Replacements in a minibinder against a JAB domain-containing protein

The target was a JAB domain-containing protein from Arenimonas malthae, possibly a single domain of it.

Target sequence: MPGVRALIGHLPRSLGRVLFEPRITAVVDTHRQVTATAPEAGGILLGFRRPPHLHVADLTEPLPTDERTRMWFHRNQNGHAQAALRHWERTNRTGDYLGEWHTHPEDWPNPSGKDLREWRMLLLEQRRPLVFLIVGIKGRWVGVGSGSAIAPIECVEVD

Starting binder: MGRIIDEGPKILDQQKREAIQAFAFEDDDGRVGIITLRRRIRSDEAIILLVKNLSDDDLEEAKDLVDERLFGGRRLRYRRAR

Folding the sequences together gives this model.
């Protein structure tokens, strides 16, 4: 039964937490690159900023207009942006962009140098904390960026 | 005189160096409209992707307020999406 477990991590040097609703992990796990030809998947993370906490309540998934290969995922901004704006409108203009997710073809993922460079540019332009989620074949990597720093965080699944 | 009451999420395309963002504008009657823009990062050009519930006059006022919010009052060059 997908979607029964939330994911919670503690932000470094903070009382804050990152919460992923059960639907988030249920959906991203379906995109694991478990076959030799599975293309990389990704999207954006949506939810609420309730300082010091970040609450991931929704996400986007690959769209037909996105460019995908086994090794990379390039999001076409229009469809994902439309989804984010719909989320913002239906949450009474309180929902926000919280970060992004994508898959890696290895069992236990870590961000690449390219991932880190792109995330640093996102942080520079957004000027707010962001959450990053990478989904591998067996595990997940979660990190939080703030300012110029990106740090991994340990997450636990909870009921 | 209207005002921008909410800024939507800013969605970035790093490859194209563009952002999409919506703004909620409230007129003097309390009516809320939405303007959604796409712009290249560090450019003064803005493409209007969507307008909801804004008269032509309210749209011009919303543009002025967005200019103030994003560029300190420096006017953006606005175009409609095709």

Every structure and outcome here reflects a computational prediction of the interface, and none was measured in a laboratory.

Design 1. Owing to Q14L+R80L, the predicted complex strengthened relative to the starting binder. In a binder loop, Q14 had hydrogen-bonded to the backbone of target E118 and rested against E118 and L122. Leucine gave up the hydrogen bond, kept the packing and also reached target M121, which suggested that this patch suits a nonpolar side chain. Binder position 80, in strand 6, stayed off the target as either residue, though its contribution was not tested separately. Both replacements were carried forward as the reference.

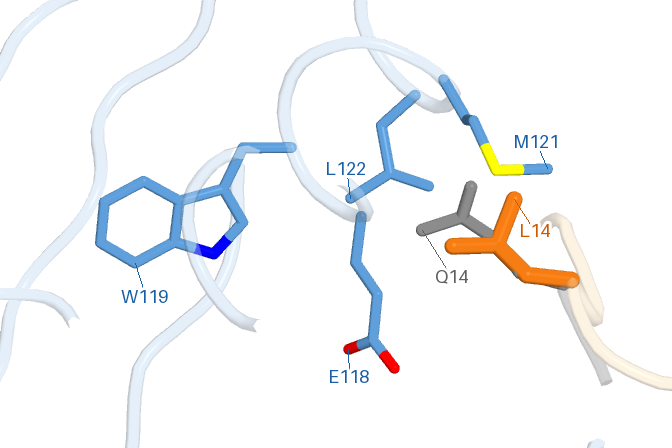
Q14L beside target E118, M121 and L122, with the old side chain in gray, the new one in orange and target residues in blue. Here and below, any dashes link polar atoms that lie close in one sampled model; only those that persist from model to model count as bonds in the text.

Design 2. The entry for L12M+V32L showed no predicted change from the reference. In binder strand 2, methionine preserved the backbone hydrogen bond from position 12 to target R75 and the contacts with target L122 and E125, losing Q126. In strand 4, L32 leaned more fully on target R93 than valine had. Both hydrophobic exchanges appeared tolerable, and the reference was retained.

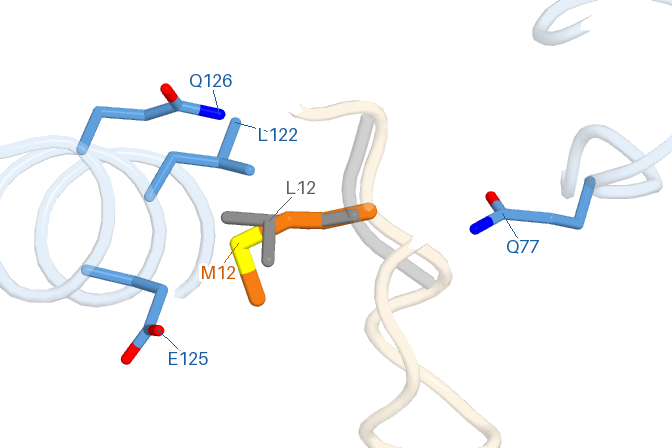
L12M beside target Q77, L122, E125 and Q126.

Design 3. For L12R+E18L+I34Y, the predicted direction of binding was sharply downward. Binder R12 touched only target E125, having lost L122, Q126 and the backbone bond to R75, and neighboring I11 lost its backbone bond to target Q77. In strand 3, L18 gave up a marginal contact with Q77. In strand 4, Y34 kept target W88 and added contact with E89 and a hydrogen bond to R93. Those gains may have been outweighed by placing a charge against hydrophobic target L122 and unseating strand 2. The design was dropped.

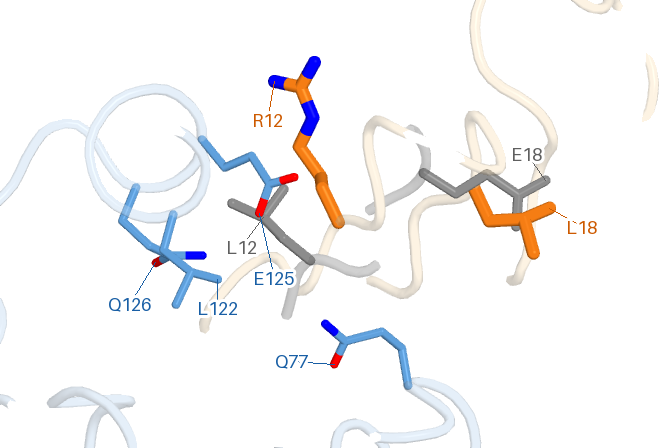
L12R and E18L with target Q77, L122, E125 and Q126.

Design 4. L12V+R42H left the binder's predicted hold on the target about as it was. The shorter V12 no longer reached target E125 or Q126 but kept L122 and the backbone bond to R75, apparently the more important parts of that position's role. In a binder loop, H42 lost arginine's salt bridge to target E125, while binder K10 formed one there, perhaps compensating. The reference stood.

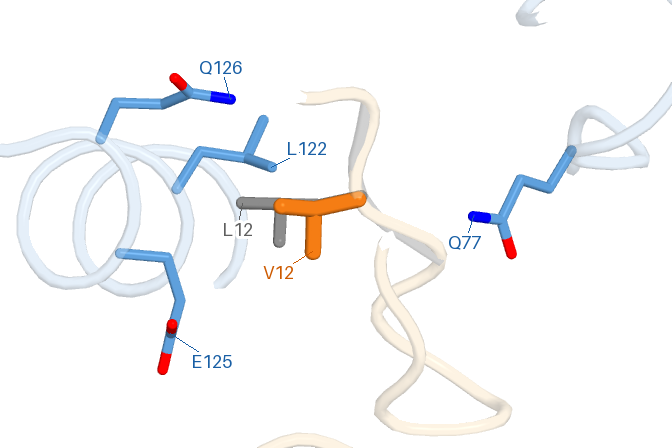
L12V beside target Q77, L122, E125 and Q126.

Design 5. For the K10H+L14A variant, the interface was predicted to bind worse. In the loop before binder strand 2, H10 kept its backbone bond to target Q126 but lost lysine's hydrogen bond to the E125 backbone. A14 touched only target E118, being too short for M121 and L122. Either the missing polar link or the uncovered hydrophobic patch could have accounted for the decline, and neither replacement was kept.

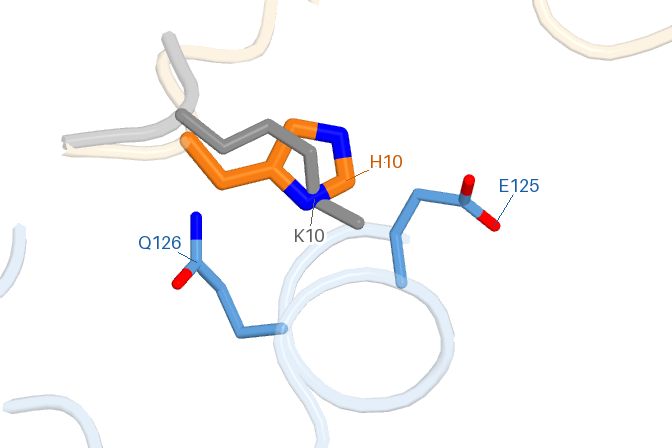
K10H beside target E125 and Q126.

Design 6. With P9W+D13H+Q15S, the modelled complex weakened greatly. From its loop, binder P9 had nestled among target A84, L85, W88, D96 and Y97. Tryptophan lay against A81, A84 and L85 and hydrogen-bonded to the A84 backbone, but abandoned W88, D96 and Y97. Binder H13, in strand 2, still touched target Q77, while S15, in the following loop, lost glutamine's hydrogen bond and packing with target H74. A bulky ring probably fitted the proline's recess poorly, although the other replacements may have contributed. The reference was unchanged.

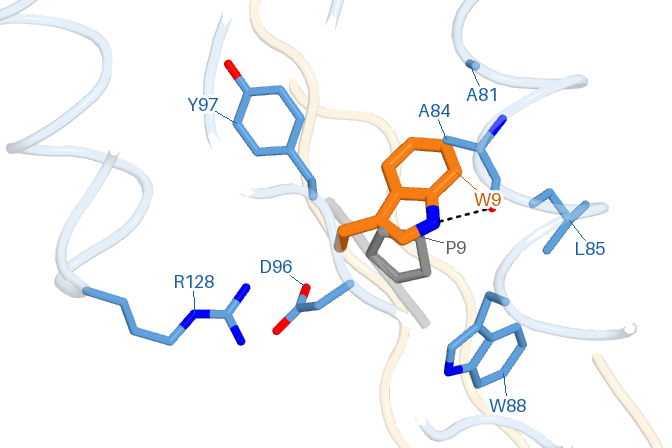
P9W with target A81, A84, L85, W88, D96 and Y97.

Design 7. The entry for A22F+T36Y+R38Q was a predicted regression from the reference. In binder strand 3, F22 added target A81 to alanine's contacts with L85 and W88. In strand 4, Y36 pressed more fully against target L85, and Q38 only grazed Q77 and N78. Meanwhile binder P9 lost L85, and I11 lost its backbone bond to Q77. The larger rings may have crowded the target helix and displaced existing contacts. The design was set aside.

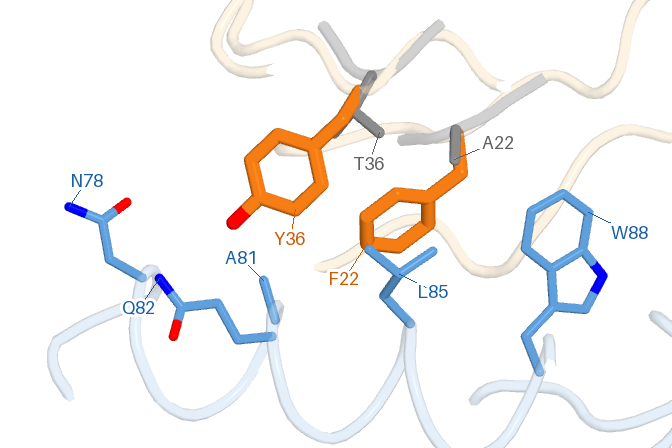
A22F and T36Y with target N78, A81, L85 and W88.

Design 8. For I11V+Q15A+E18R, predicted binding moved in neither direction. Binder V11 retained target A81 and the backbone bond to Q77 but fell short of A84 and Y97. A15 lost the hydrogen bond to target H74, while R18 gained a backbone bond to Q77. Some trimming of side chains thus seemed affordable with strand 2 still anchored, unless the new bond masked a cost. The reference stayed.

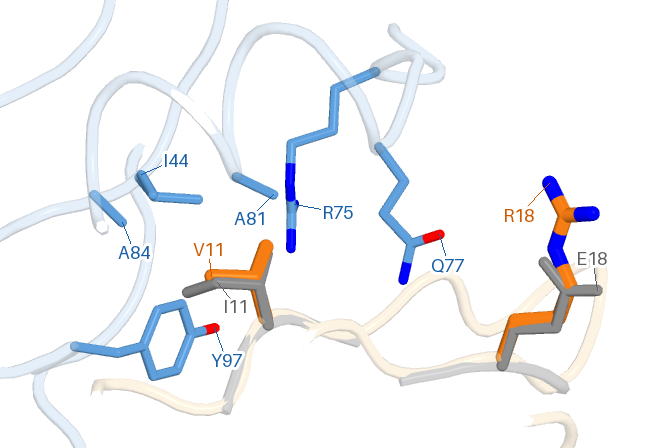
I11V and E18R with target R75, Q77, A81, A84 and Y97.

Design 9. D13L+V32N+I41R left the predicted hold on the target much looser. Locally, little was lost: binder L13 still touched target Q77, N32 still skimmed R93, and R41, in a loop, turned isoleucine's packing against target E125 into a salt bridge. However, binder I11 and L12 lost their backbone bonds to target Q77 and R75, and P9 lost A84. Strand 2 had apparently shifted, though which replacement moved it was unclear. None was carried forward.

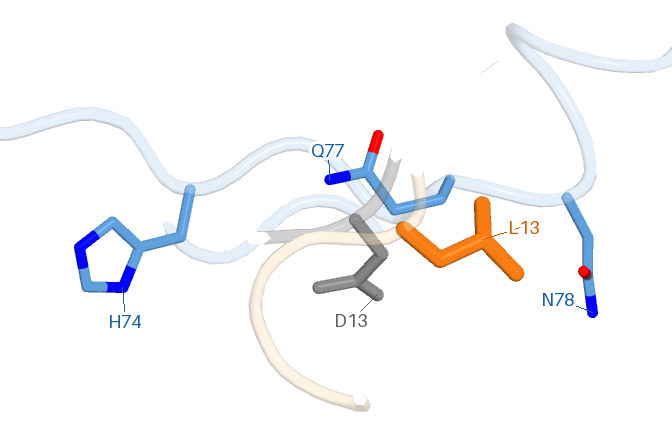
D13L beside target H74, Q77 and N78.

Design 10. For the G8W+L12Q+R17Y variant, the interface was predicted to bind far worse. The binder could not be placed reliably, so its new contacts were unknown. In the reference, binder G8, in a loop, and R17, in strand 3, had only brushed target W88 and M121, respectively. A polar residue at 12 would fit the pattern seen with arginine, but added bulk at 8 or 17 was also a possible cause. The design was discarded.

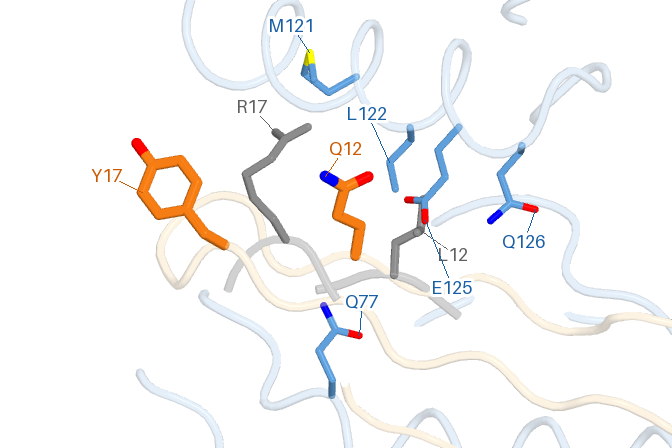
L12Q and R17Y with target Q77, M121, L122, E125 and Q126.

Design 11. Owing to G8L+R42K, the predicted complex weakened severely. Binder L8 settled against target A84, L85 and W88, the very residues that neighboring P9 lost. The leucine therefore seemed to displace the proline without extending the interface, and losing glycine's backbone flexibility may also have mattered. Binder K42 gave up the salt bridge to target E125 and K10 took it over, an exchange tolerated in design 4. This cast more suspicion on G8L. The reference was retained.

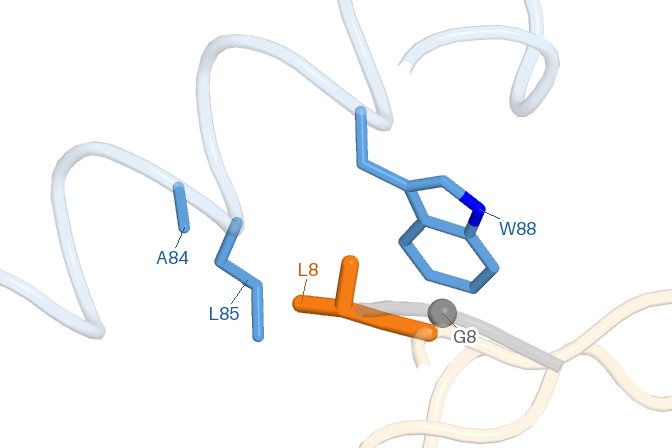
G8L beside target A84, L85 and W88.

Design 12. The entry for D13P+R38E+R42K was a large predicted regression. Binder P13 still touched target Q77, and E38 remained at the fringe of N78. K42 again lost target E125, this time without a substitute bridge from K10, while binder L14 lost M121 and A24 lost W88. Proline lacks a backbone NH and may have strained strand 2. However, histidine and leucine at 13 had also accompanied large declines, so the aspartate itself may matter in a way its contacts did not show. Nothing was kept.

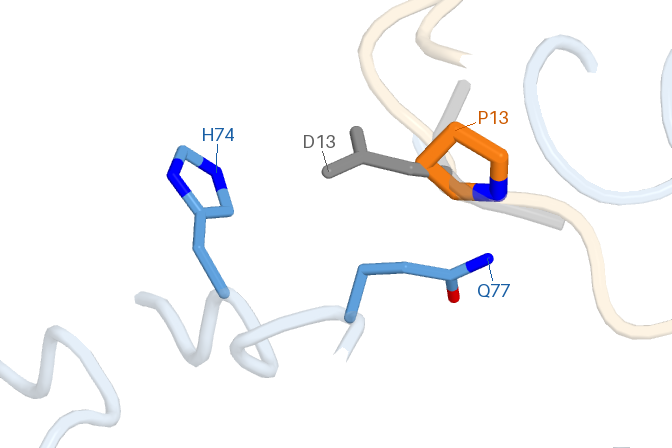
D13P beside target H74 and Q77.

Design 13. For D6S+L14Q, predicted binding was essentially level with the reference. In binder strand 1, S6 exchanged aspartate's salt bridge with target R93 for hydrogen bonds to W88 and the R93 backbone, and also lay against W88. Restoring binder Q14 recovered the hydrogen bond to the target E118 backbone but lost M121. Given design 1, a gain at 6 may have offset a loss at 14, although both could have been neutral. The reference stood.

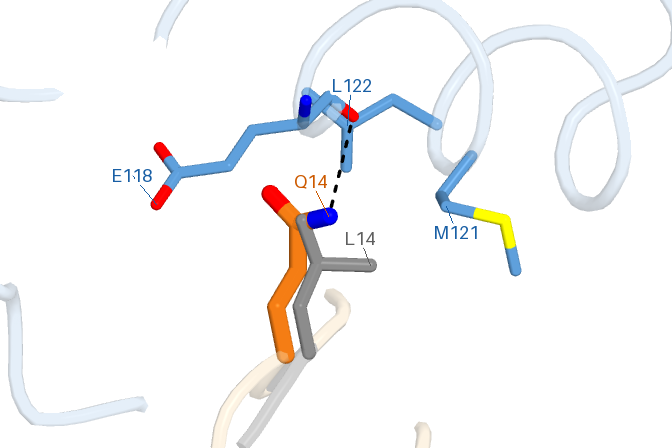
L14Q beside target E118, M121 and L122.

Design 14. D6S+Q15R+I41L left the predicted hold on the target tighter. Binder S6 repeated its hydrogen bonds to target W88 and the R93 backbone, now with L14 in place. R15 kept glutamine's hydrogen bond and packing with target H74, and its longer, positive side chain also formed a salt bridge with target E67. Binder L41 rested on target E125 as isoleucine had. The new polar contacts at 6 and 15 were the likeliest sources of the gain, but their shares could not be separated. This design became the reference.

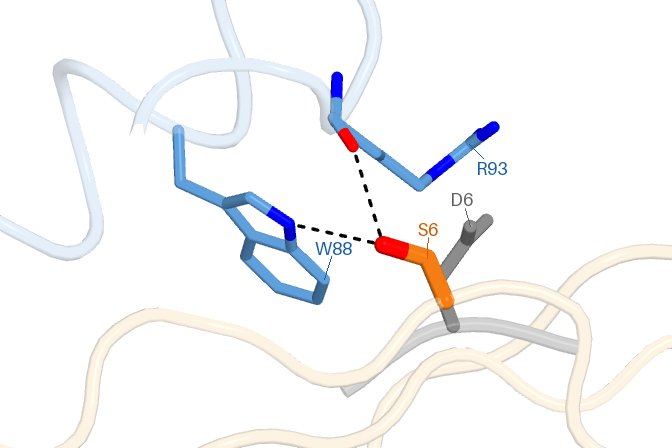
D6S beside target W88 and R93.

Design 15. For the R15K+A22K+L41Q variant, the interface was predicted to bind much worse than the new reference. Binder K15 kept the bridge to target E67 but lost the hydrogen bond to H74, a loss that design 8 had tolerated. K22 lay across target L85 and W88 and bridged to E89, while binder K52, in strand 5, lost its own bridge to E89. The new charge thus took over an existing partner and sat on a hydrophobic surface, plausibly at a cost. Binder Q41 still touched target E125. The design was dropped.

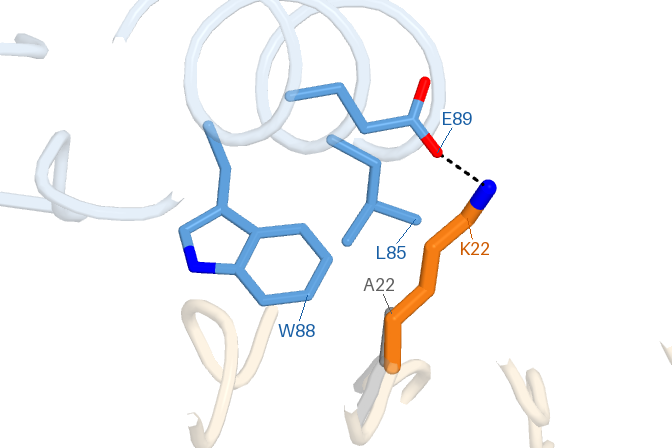
A22K beside target L85, W88 and E89.

Design 16. With I11K+F23Y, the modelled complex weakened substantially. Binder K11 reached target I44 and kept A81 and Y97, but lost A84, and its hydrogen bond to Q77 no longer came from the binder backbone. Binder L12 also lost its backbone bond to target R75. Y23, in strand 3, only grazed target W88, like the phenylalanine before it. Burying a charge in a largely nonpolar pocket probably disturbed strand 2. The reference was unchanged.

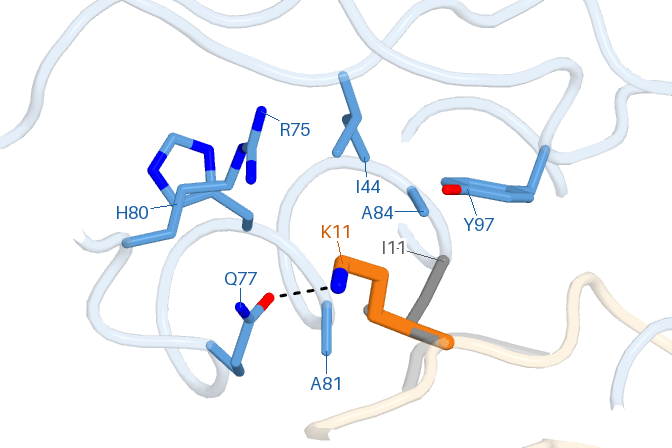
I11K with target I44, R75, Q77, A81, A84 and Y97.

Design 17. The entry for I11L+A22N+I34K was a predicted regression. Binder L11 kept the backbone bond to target Q77 and added I44 and H80, but lost A84. N22 placed a polar group against target L85 and W88, K34 traded contact with W88 for a salt bridge to E89, and binder P9 lost L85. Poorer hydrophobic cover of this target helix was a plausible cause, though a cost from leucine could not be excluded. The replacements were not kept.

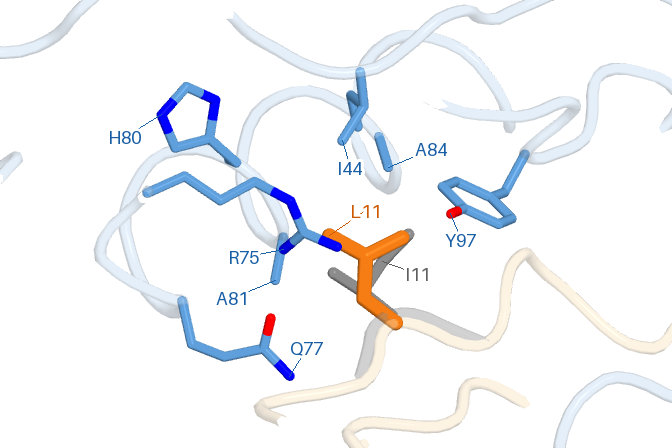
I11L with target I44, Q77, H80, A81, A84 and Y97.

The best design overall was design 14, which carried D6S+Q14L+Q15R+I41L+R80L. It was predicted to bind better than the starting binder, with a confidently modelled interface.

Final binder: MGRIISEGPKILDLRKREAIQAFAFEDDDGRVGIITLRRRLRSDEAIILLVKNLSDDDLEEAKDLVDERLFGGRRLRYRLAR

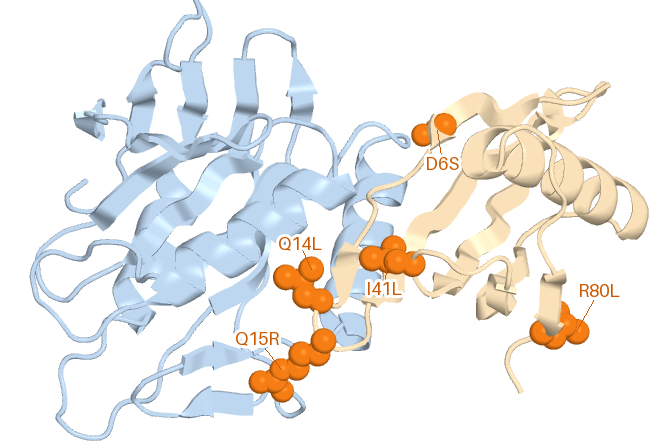
The whole final complex, with the target in pale blue, the binder in pale orange and the side chains that differ from the start as orange spheres.

Because replacements always came in groups, the preferences at single positions remain inferences. The predictions favored a binder with P9 seated among target A84, L85, W88, D96 and Y97, and with backbone hydrogen bonds from binder 11 and 12 to target Q77 and R75. They favored isoleucine or valine at 11, against target A81, and leucine, methionine or valine at 12, against target L122. Leucine at 14 suited target M121 and L122, and compact nonpolar residues at binder 22, 24 and 34 suited W88. Around this core, the best design placed S6 by target W88 and R93, R15 by E67 and H74, K10 and L41 by E125, and K52 by E89.

The predictions disfavored designs with bulk at binder 8 or 9, anything larger than alanine at 22, charged or polar residues at 11 or 12, lysine at 42, or a substitute for D13. They also gave little reward to new contacts that displaced established ones or came with the loss of the strand 2 backbone bonds.